# Computational lab notebook: a nanobody on the ApaG domain from Akkermansiaceae

The binder covered a patch built mostly of strands on the ApaG domain from Akkermansiaceae: a greasy centre flanked by arginines, with a loop at one edge. The binder was a nanobody, and both chains were numbered sequentially along the sequences shown. Every structure and outcome here was computed, not measured, so experiments might disagree.

Target sequence: MSTKSHSLPVYAPLEMRLVMSGVQAIRRPRPIYRTLFRISICNNGAHPVRLLGRKWTLRERNGNTRIIEASKVFNDYPTLAPGAVFSCSGCHEFDSPPVSMELRLFGNDELGTPFISSPLHFPRSCFQS

Starting nanobody: QVQLQESGGGLVQAGGSLRLSCAASGSISDILYVGWYRQAPGKQRELVAHSLNPVPIDYADSVKGRFTISRDNAKNTVYLQMNSLKPEDTAVYYCNAEYIEDESDPKEYWGQGTQVTVSS

Structure prediction before any mutation:
């Protein structure tokens, strides 16, 4: 277990919800699996926070694990006032059936202190066909 | 560049039906998300129906059971079937779509709107 990857304080009031997801199998010379999703993000805290980036942890049936850490949260650096909700859609493509997807967001609180969100785990039922 | 064009609006008597269409032109990628919105005079724009391609997510309570969002994949066109129309449904209807890009950073587009007028 790497404790360094969890050194940022968790900002618990940042609530993420999976609104909907689906998996498409796309025929090619090789099959490709595309997960589509819509997520809502709510700041249930008392102070604004600024979102700066995202971290995806993706696993698929062939044993591959991908970690995608990138700036921006769906093409923006949103500041979420107390009670604000931000909704966004996206997708990820896999060479074999996906088995898990996890999202964390990172940003700065109102004092400029860096934080990471609690994880959003996609339910196992999202990947069963 | 993707451009959205709504069609199918018009004047209809209460109890009637209309089917709105939203067609993308110049599309180079698959549709990820579609939302239908409406705005009546003096009111804020409201979400009426939305889908994560191709599955409907939800409908506004005021239209549940009367409106159906659907898609024709061959024509890259999204529809809003509106049945049992009421004068309260009178509004300009807009489609909003997000298209799949690399890294799942979708591009958002809006149509220009189509007027629906329901007479009593």
């Amino acid at each position: 277990m790497s404790t360094k990857s969890h050194s940022l304080p968790v900002y618990a009031p940042l609530e993420m919800r999976l609104v909907m997801s689906g998996v498409q199998a796309i025929r090619r010379p090789r099959p490709i699996y595309r997960t589509l999703f819509r997520i809502s993000i709510c700041n249930n805290g008392a102070h604004p926070v600024r979102l700066l980036g995202r971290k995806w942890t993706l696993r698929e049936r062939n044993g591959n694990t991908r970690i995608i850490e990138a700036s921006k949260v769906f093409n923006d650096y949103p500041t979420l006032a107390p009670g604000a909700v931000f909704s966004c859609s996206g997708c990820h493509e896999f060479d074999s059936p996906p088995v898990s997807m996890e999202l964390r967001l990172f940003g700065n609180d109102e004092l400029g202190t860096p934080f990471i969100s609690s994880p959003l785990h996609f339910p196992r039922s999202c990947f069963q066909s | 560049q993707v451009q959205l064009q709504e069609s199918g609006g018009g004047l209809v008597q209460a109890g009637g039906s209309l089917r709105l269409s939203c067609a993308a032109s110049g599309s180079i990628s698959d549709i990820l998300y579609v939302g239908w919105y409406r705005q009546a005079p003096g009111k804020q724009r409201e979400l009426v129906a939305h889908s994560l391609n191709p599955v409907p997510i939800d409908y506004a309570d005021s239209v549940k059971g009367r409106f159906t969002i659907s898609r024709d994949n061959a024509k890259n066109t999204v529809y809003l079937q509106m049945n049992s129309l009421k004068p309260e449904d009178t509004a300009v209807y807009y489609c909003n779509a997000e298209y799949i890009e690399d890294e799942s950073d979708p591009k958002e587009y809006w149509g220009q709107g189509t007027q629906v007028t329901v007479s009593s």

In the modelled starting complex, binder L52 (CDR2) lay against target M20, S21, L36 and F37, with binder V55 and I57 beside it on M20. Binder L32 (CDR1) covered target L36, S89 and G90. Charge pairs surrounded this centre: binder D30 with target R34, E98 with R38, and D105 with R54. In CDR3, binder I100 and S104 met target C91, and P106 met S89. Each trial below was judged against the parent, the best design up to that point.

## 1. L52R/V55I

Both substitutions were in CDR2. Predicted affinity was much lower, and the parent stayed. L52 had covered target M20, S21, L36 and F37, and V55 had touched M20; the model found no reliable placement for the variant, so its contacts could not be read. Arginine's charge probably suited that greasy surface poorly.

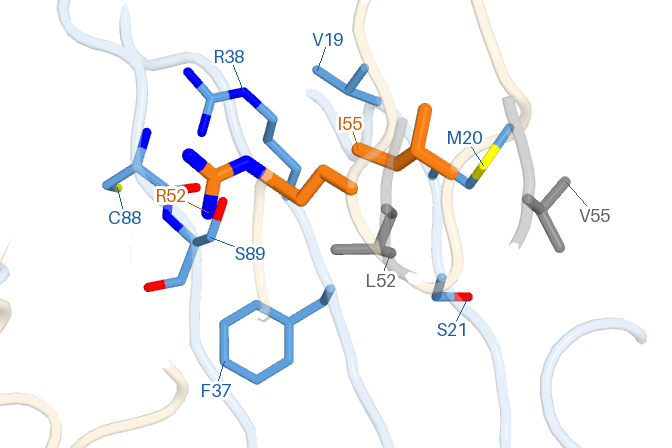
Close-up of L52R and V55I laid onto the earlier design's pose, near target M20, S21 and F37, with the old side chains gray, the new ones orange and the target's residues blue. Dashes in these pictures mark polar contacts in a single prediction; only those that persist from model to model count as bonds in the text.

## 2. L52Y/P56S

Position 52 changed again, this time to an aromatic residue, along with nearby P56, which had only grazed target M20. The result was a much lower predicted affinity, and the parent was kept. Again no dependable pose emerged. Tyrosine is bulkier than leucine and carries a hydroxyl, which may have fitted badly among M20, L36 and F37.

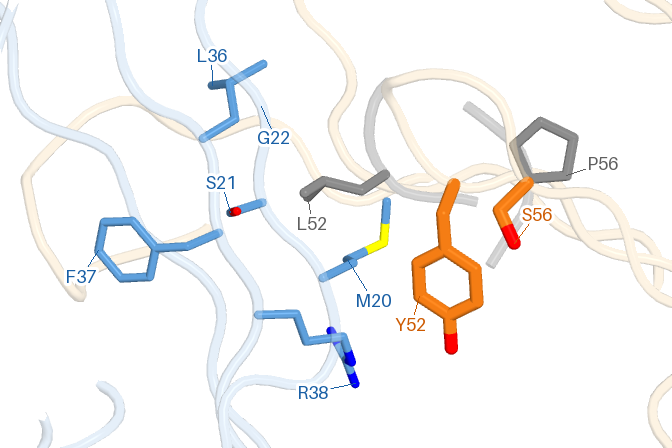
Close-up of L52Y and P56S near target M20, L36 and F37.

## 3. D30Q/Y33V/L52Q/I100F

This set spanned all three CDRs. Predicted affinity fell a long way, so the parent remained. The starting residues had paired with target R34 (D30), lain on R38 (Y33), filled the greasy centre (L52) and met R34 and C91 (I100). The variant's pose was too uncertain to compare. D30Q removed the negative charge facing R34, a plausible part of the loss, though four changes at once hide their separate effects.

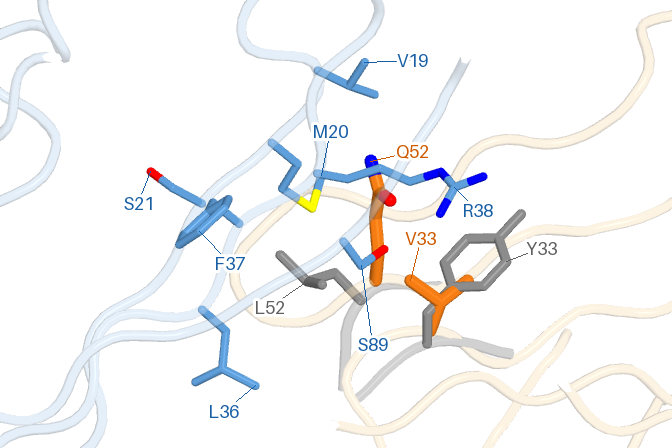
Close-up of L52Q and Y33V laid onto the earlier design's pose, near target M20, L36, F37 and R38.

## 4. L32D/E98L/I100L/S104G

One substitution fell in CDR1 and three in CDR3. Predicted affinity was lower, and the parent stood. Here the model did give a pose, but a shifted one. D32 formed a salt bridge with target R34, L98 lay on L36 and S89, and L100 covered R34, L36 and C91. In exchange, E98's salt bridge with R38 disappeared, S104's hydrogen bond to the backbone of C91 was gone, and L52 no longer met M20 or S21. The new contacts apparently did not repay those losses.

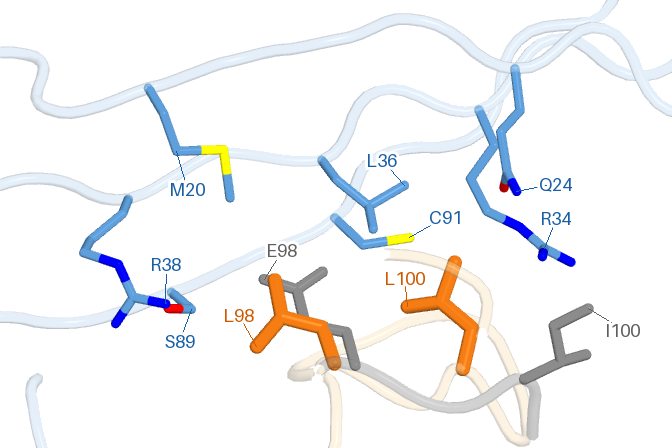
Close-up of E98L and I100L, with the old binder laid onto the new pose, near target L36, R38, S89 and C91.

## 5. D30N/L32N/H50F/E103S

Two CDR1 residues changed together with H50 in CDR2 and E103 in CDR3. Predicted affinity was much lower; the parent did not change. D30 had held target R34 and L32 had covered L36, S89 and G90, while H50 and E103 had made only light contact, with R38 and with R54 and I68. No trustworthy pose came back. Asparagine is neutral, so D30N gave up the charge attraction to R34, which may have contributed.

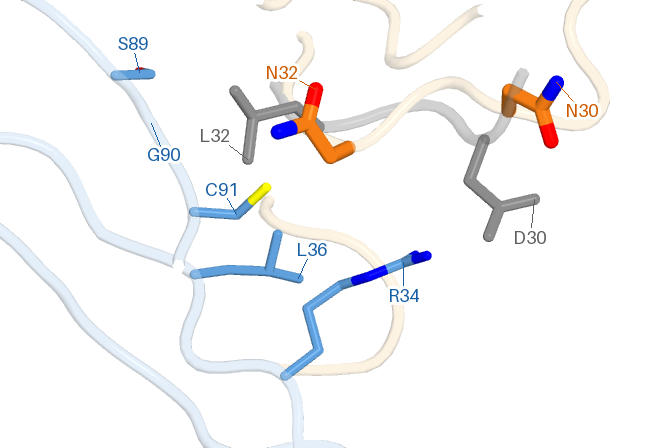
Close-up of L32N and D30N near target R34, L36, S89 and G90.

## 6. L52V/V55Y/I57V/S104D

Three CDR2 residues and one in CDR3 were replaced. The parent survived, since predicted affinity dropped sharply. L52, V55 and I57 had all rested on target M20, and S104 had bonded to the backbone of C91; the variant's own contacts could not be resolved. Valine is smaller than leucine, so L52V may have left some of the greasy patch uncovered, but the trial cannot separate the four effects.

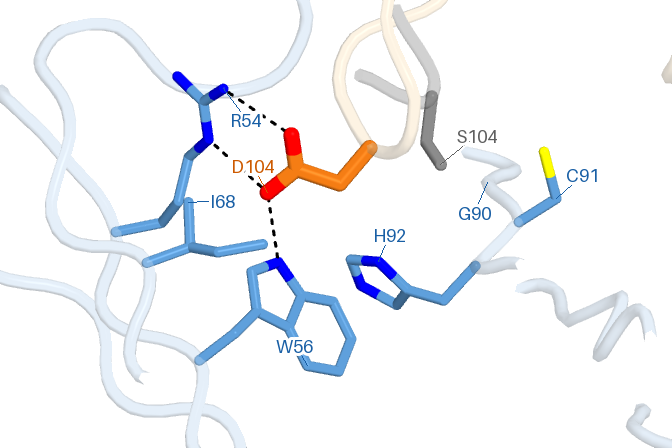
Close-up of S104D near target R54, G90, C91 and H92.

## 7. E98K/I100T

Both substitutions lay in CDR3. Predicted affinity came out much lower, leaving the parent in place. E98 had formed a salt bridge with target R38 and a hydrogen bond to S89, while I100 had covered R34 and C91. The model could not place the variant with confidence. Lysine would probably have been repelled by R38, since both are positive.

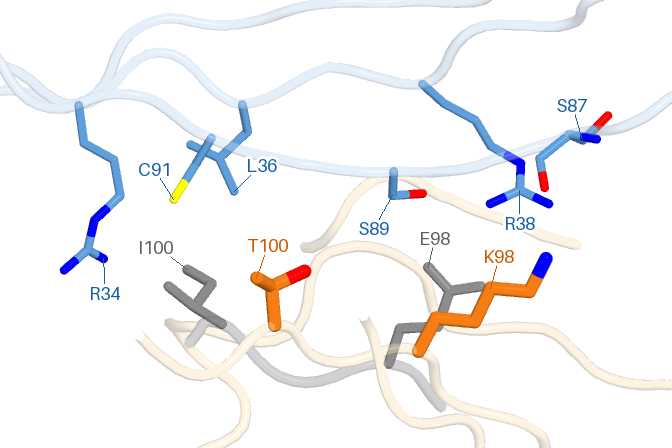
Close-up of I100T and E98K laid onto the earlier design's pose, near target R34, R38, S89 and C91.

## 8. P54N/I100Y

One loop residue in CDR2 and one in CDR3 changed. Predicted affinity was lower, and the parent was retained. P54 had only brushed target Q24, and N54 made no lasting contact. Y100 lost I100's contacts with R34 and C91. Neighbouring N53 gained a hydrogen bond to Q24, and S104 gained one to R54, but D105 lost its salt bridge with R54. Tyrosine's extra bulk may have disturbed this part of CDR3.

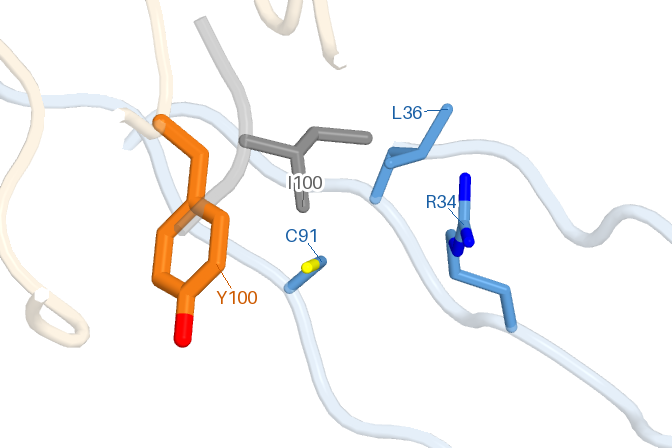
Close-up of I100Y near target R34, L36 and C91.

## 9. P54N/E98A/P106A/E108D

P54N returned, now with three CDR3 substitutions. Predicted affinity was higher, and this design became the parent with all four changes. A98 barely reached target R38 and S89, so the old salt bridge was gone, but D108 formed a new one with R38, where E108 had made no steady contact. A106 kept its packing on S89 and added a backbone-to-backbone hydrogen bond. N96 bonded to R38, S104 paired with C91 backbone to backbone, and N53 settled on L36. The acid at 108 may have taken over the job of answering R38's charge; the share of each substitution is unknown.

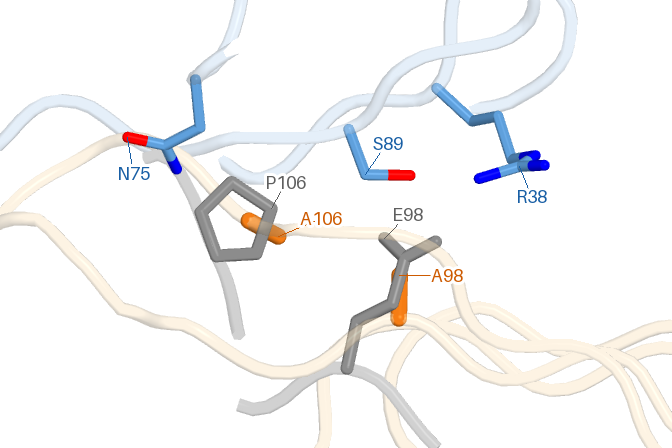
Close-up of P106A and E98A near target R38, N75 and S89.

## 10. L52W/E101D

A larger aromatic residue went in at 52, and E101 in CDR3 was shortened to aspartate. Predicted affinity was much lower, so trial 9's design remained the parent. W52 still covered target M20, S21, L36 and F37, and D101 grazed N75 just as E101 had. I100 gained C91, while N53 lost L36. These contacts do not account for so large a drop.

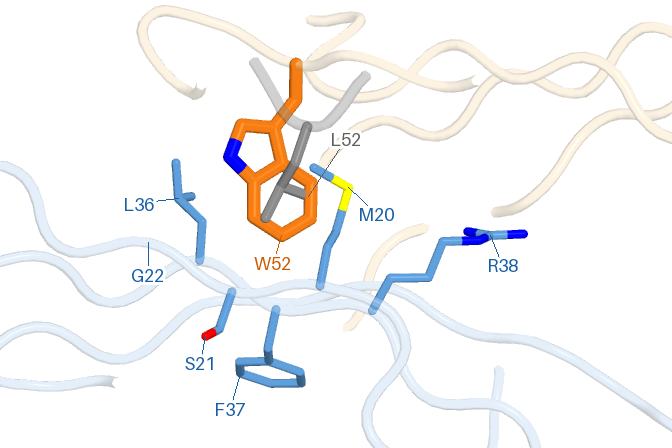
Close-up of L52W near target M20, S21, L36 and F37.

## 11. L32R/L52Y

CDR1 received an arginine, and tyrosine was placed at 52 once more. Predicted affinity was again far lower, and the parent held. L32 had covered target L36, S89 and G90, and L52 the greasy centre; no reliable pose replaced them. R32 may also have been repelled by nearby R34, which carries the same charge.

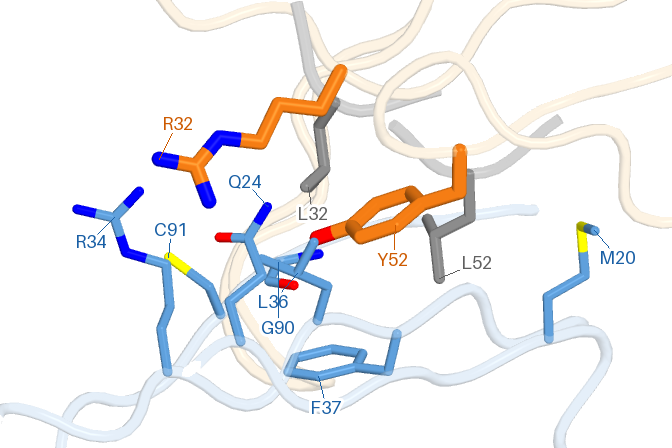
Close-up of L52Y and L32R laid onto the earlier design's pose, near target R34, L36, F37 and G90.

## 12. N53G/I100L

This pair joined a CDR2 loop residue to a CDR3 residue. Predicted affinity was higher, and both substitutions passed into the new parent. G53 only skimmed target Q24 and L36, where N53 had lain on L36. L100, however, rested on C91, which I100 had barely reached. That greasy contact may have helped, though N53G could equally have mattered.

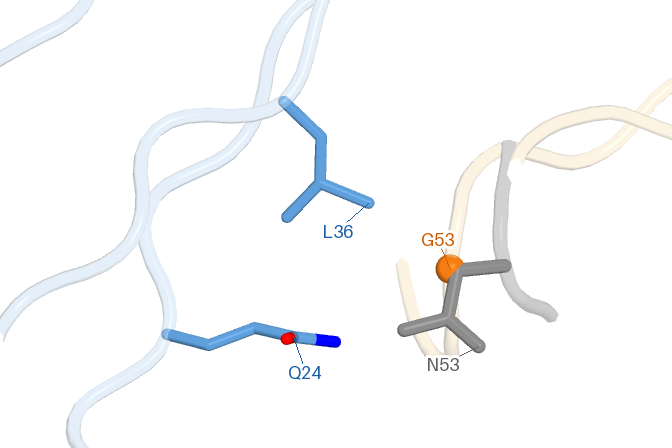
Close-up of N53G near target Q24 and L36.

## 13. Y33K/L52Y

Lysine replaced the CDR1 tyrosine, and tyrosine replaced L52. Predicted affinity was much lower, and the parent was unchanged. Y33 had lain on target M20 and R38, with L52 on its usual four residues; the variant's pose was unreliable. K33 would have put a positive charge near R38, a likely source of repulsion.

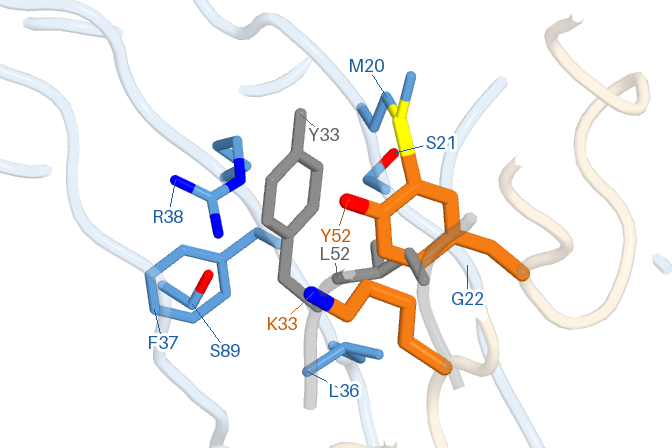
Close-up of L52Y and Y33K near target M20, L36, F37 and R38.

## 14. I31L/P56G

One residue in CDR1 and one in CDR2 changed. Predicted affinity was higher, and the design with both became the parent. Neither I31 nor L31 held a steady target contact. P56 had lain on target M20, which G56 merely grazed, yet its neighbours gained: N54 bonded to Q24, and V55 reached G22 and Q24. Glycine's small size may have let the loop sit closer.

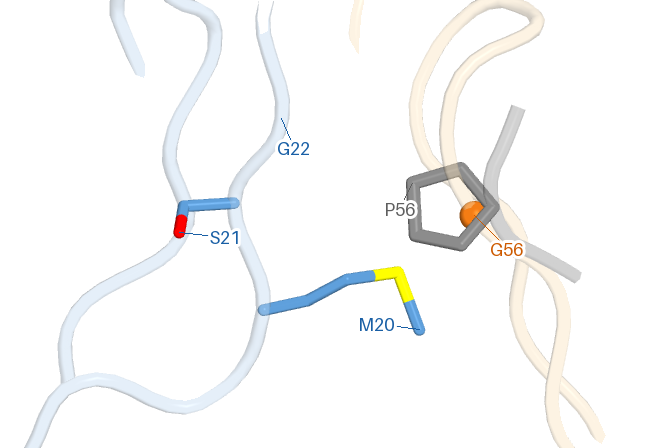
Close-up of P56G near target M20, S21 and G22.

## 15. D58N/E101Y

A CDR2 acid was neutralised and a CDR3 acid became aromatic. Predicted affinity was essentially unchanged, so the parent was kept. N58 grazed target M20 as D58 had. Y101 lay on N75, which E101 had hardly met, but V55 lost Q24. The gain and the loss may have roughly cancelled.

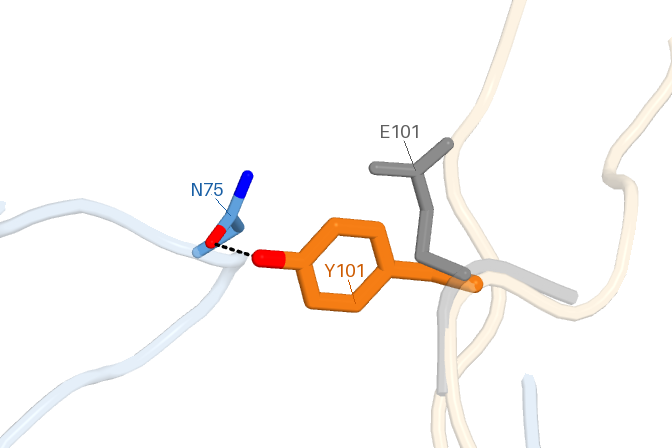
Close-up of E101Y near target N75.

## 16. L32N/V55T/L100D/D102L

The substitutions covered all three CDRs. Predicted affinity was much lower, and trial 14's design stayed the parent. N32 lay on target L36 and bonded to the backbone of G90, but T55 lost L36. D100 touched C91 only lightly, as L100 had, and L102 moved from N75 to E93. S104 lost its backbone pairing with C91, which may explain part of the drop.

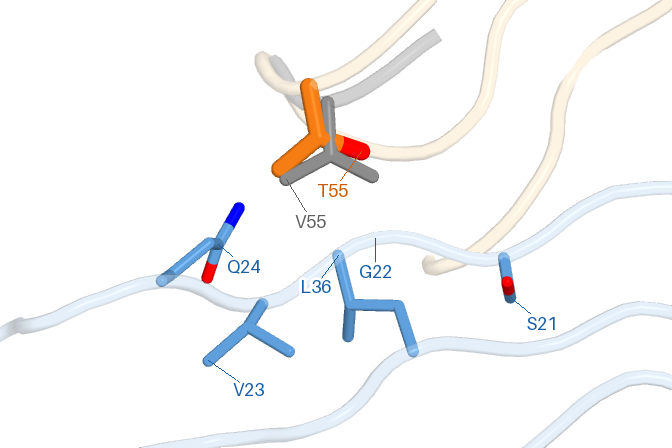
Close-up of V55T near target G22, Q24 and L36.

## The best design

The design from trial 14 finished best, with a far higher predicted affinity than the start and a confidently modelled interface. It carried I31L, N53G, P54N, P56G, E98A, I100L, P106A and E108D.

Final nanobody: QVQLQESGGGLVQAGGSLRLSCAASGSISDLLYVGWYRQAPGKQRELVAHSLGNVGIDYADSVKGRFTISRDNAKNTVYLQMNSLKPEDTAVYYCNAAYLEDESDAKDYWGQGTQVTVSS

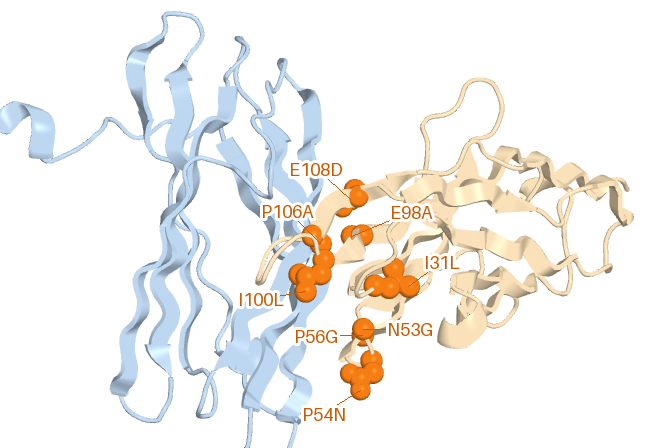
The whole final complex, with the target pale blue, the binder pale orange and the side chains that differ from the start shown as orange spheres.

## What this target wants from a binder

The predictions favor leucine at binder 52, over target M20, S21, L36 and F37. Arginine, glutamine, valine, tyrosine and tryptophan all coincided with large drops, though never alone. Leucine at 32 and valine at 55 also look worth keeping: every replacement tried came in a losing set, even where N32 or D32 gained polar contacts.

Around that centre, the target's arginines favor acids: D30 for R34, D105 for R54 and D108 for R38. Position 98 could apparently lose its acid once 108 answered R38, but lysine there, or at 33 in place of tyrosine, accompanied large losses. In CDR3, the backbone pairings of S104 with C91 and A106 with S89 belong to the best design, and leucine at 100 seems acceptable in the right setting, having appeared in both a losing and a winning set. In the CDR2 loop, G53, N54 and G56 came with gains, while V55 and N54 made the contacts.

The things to avoid are charge or extra bulk at 52 and added positive charge near the arginines. Because substitutions always came in groups, these remain leanings of the model and not isolated effects.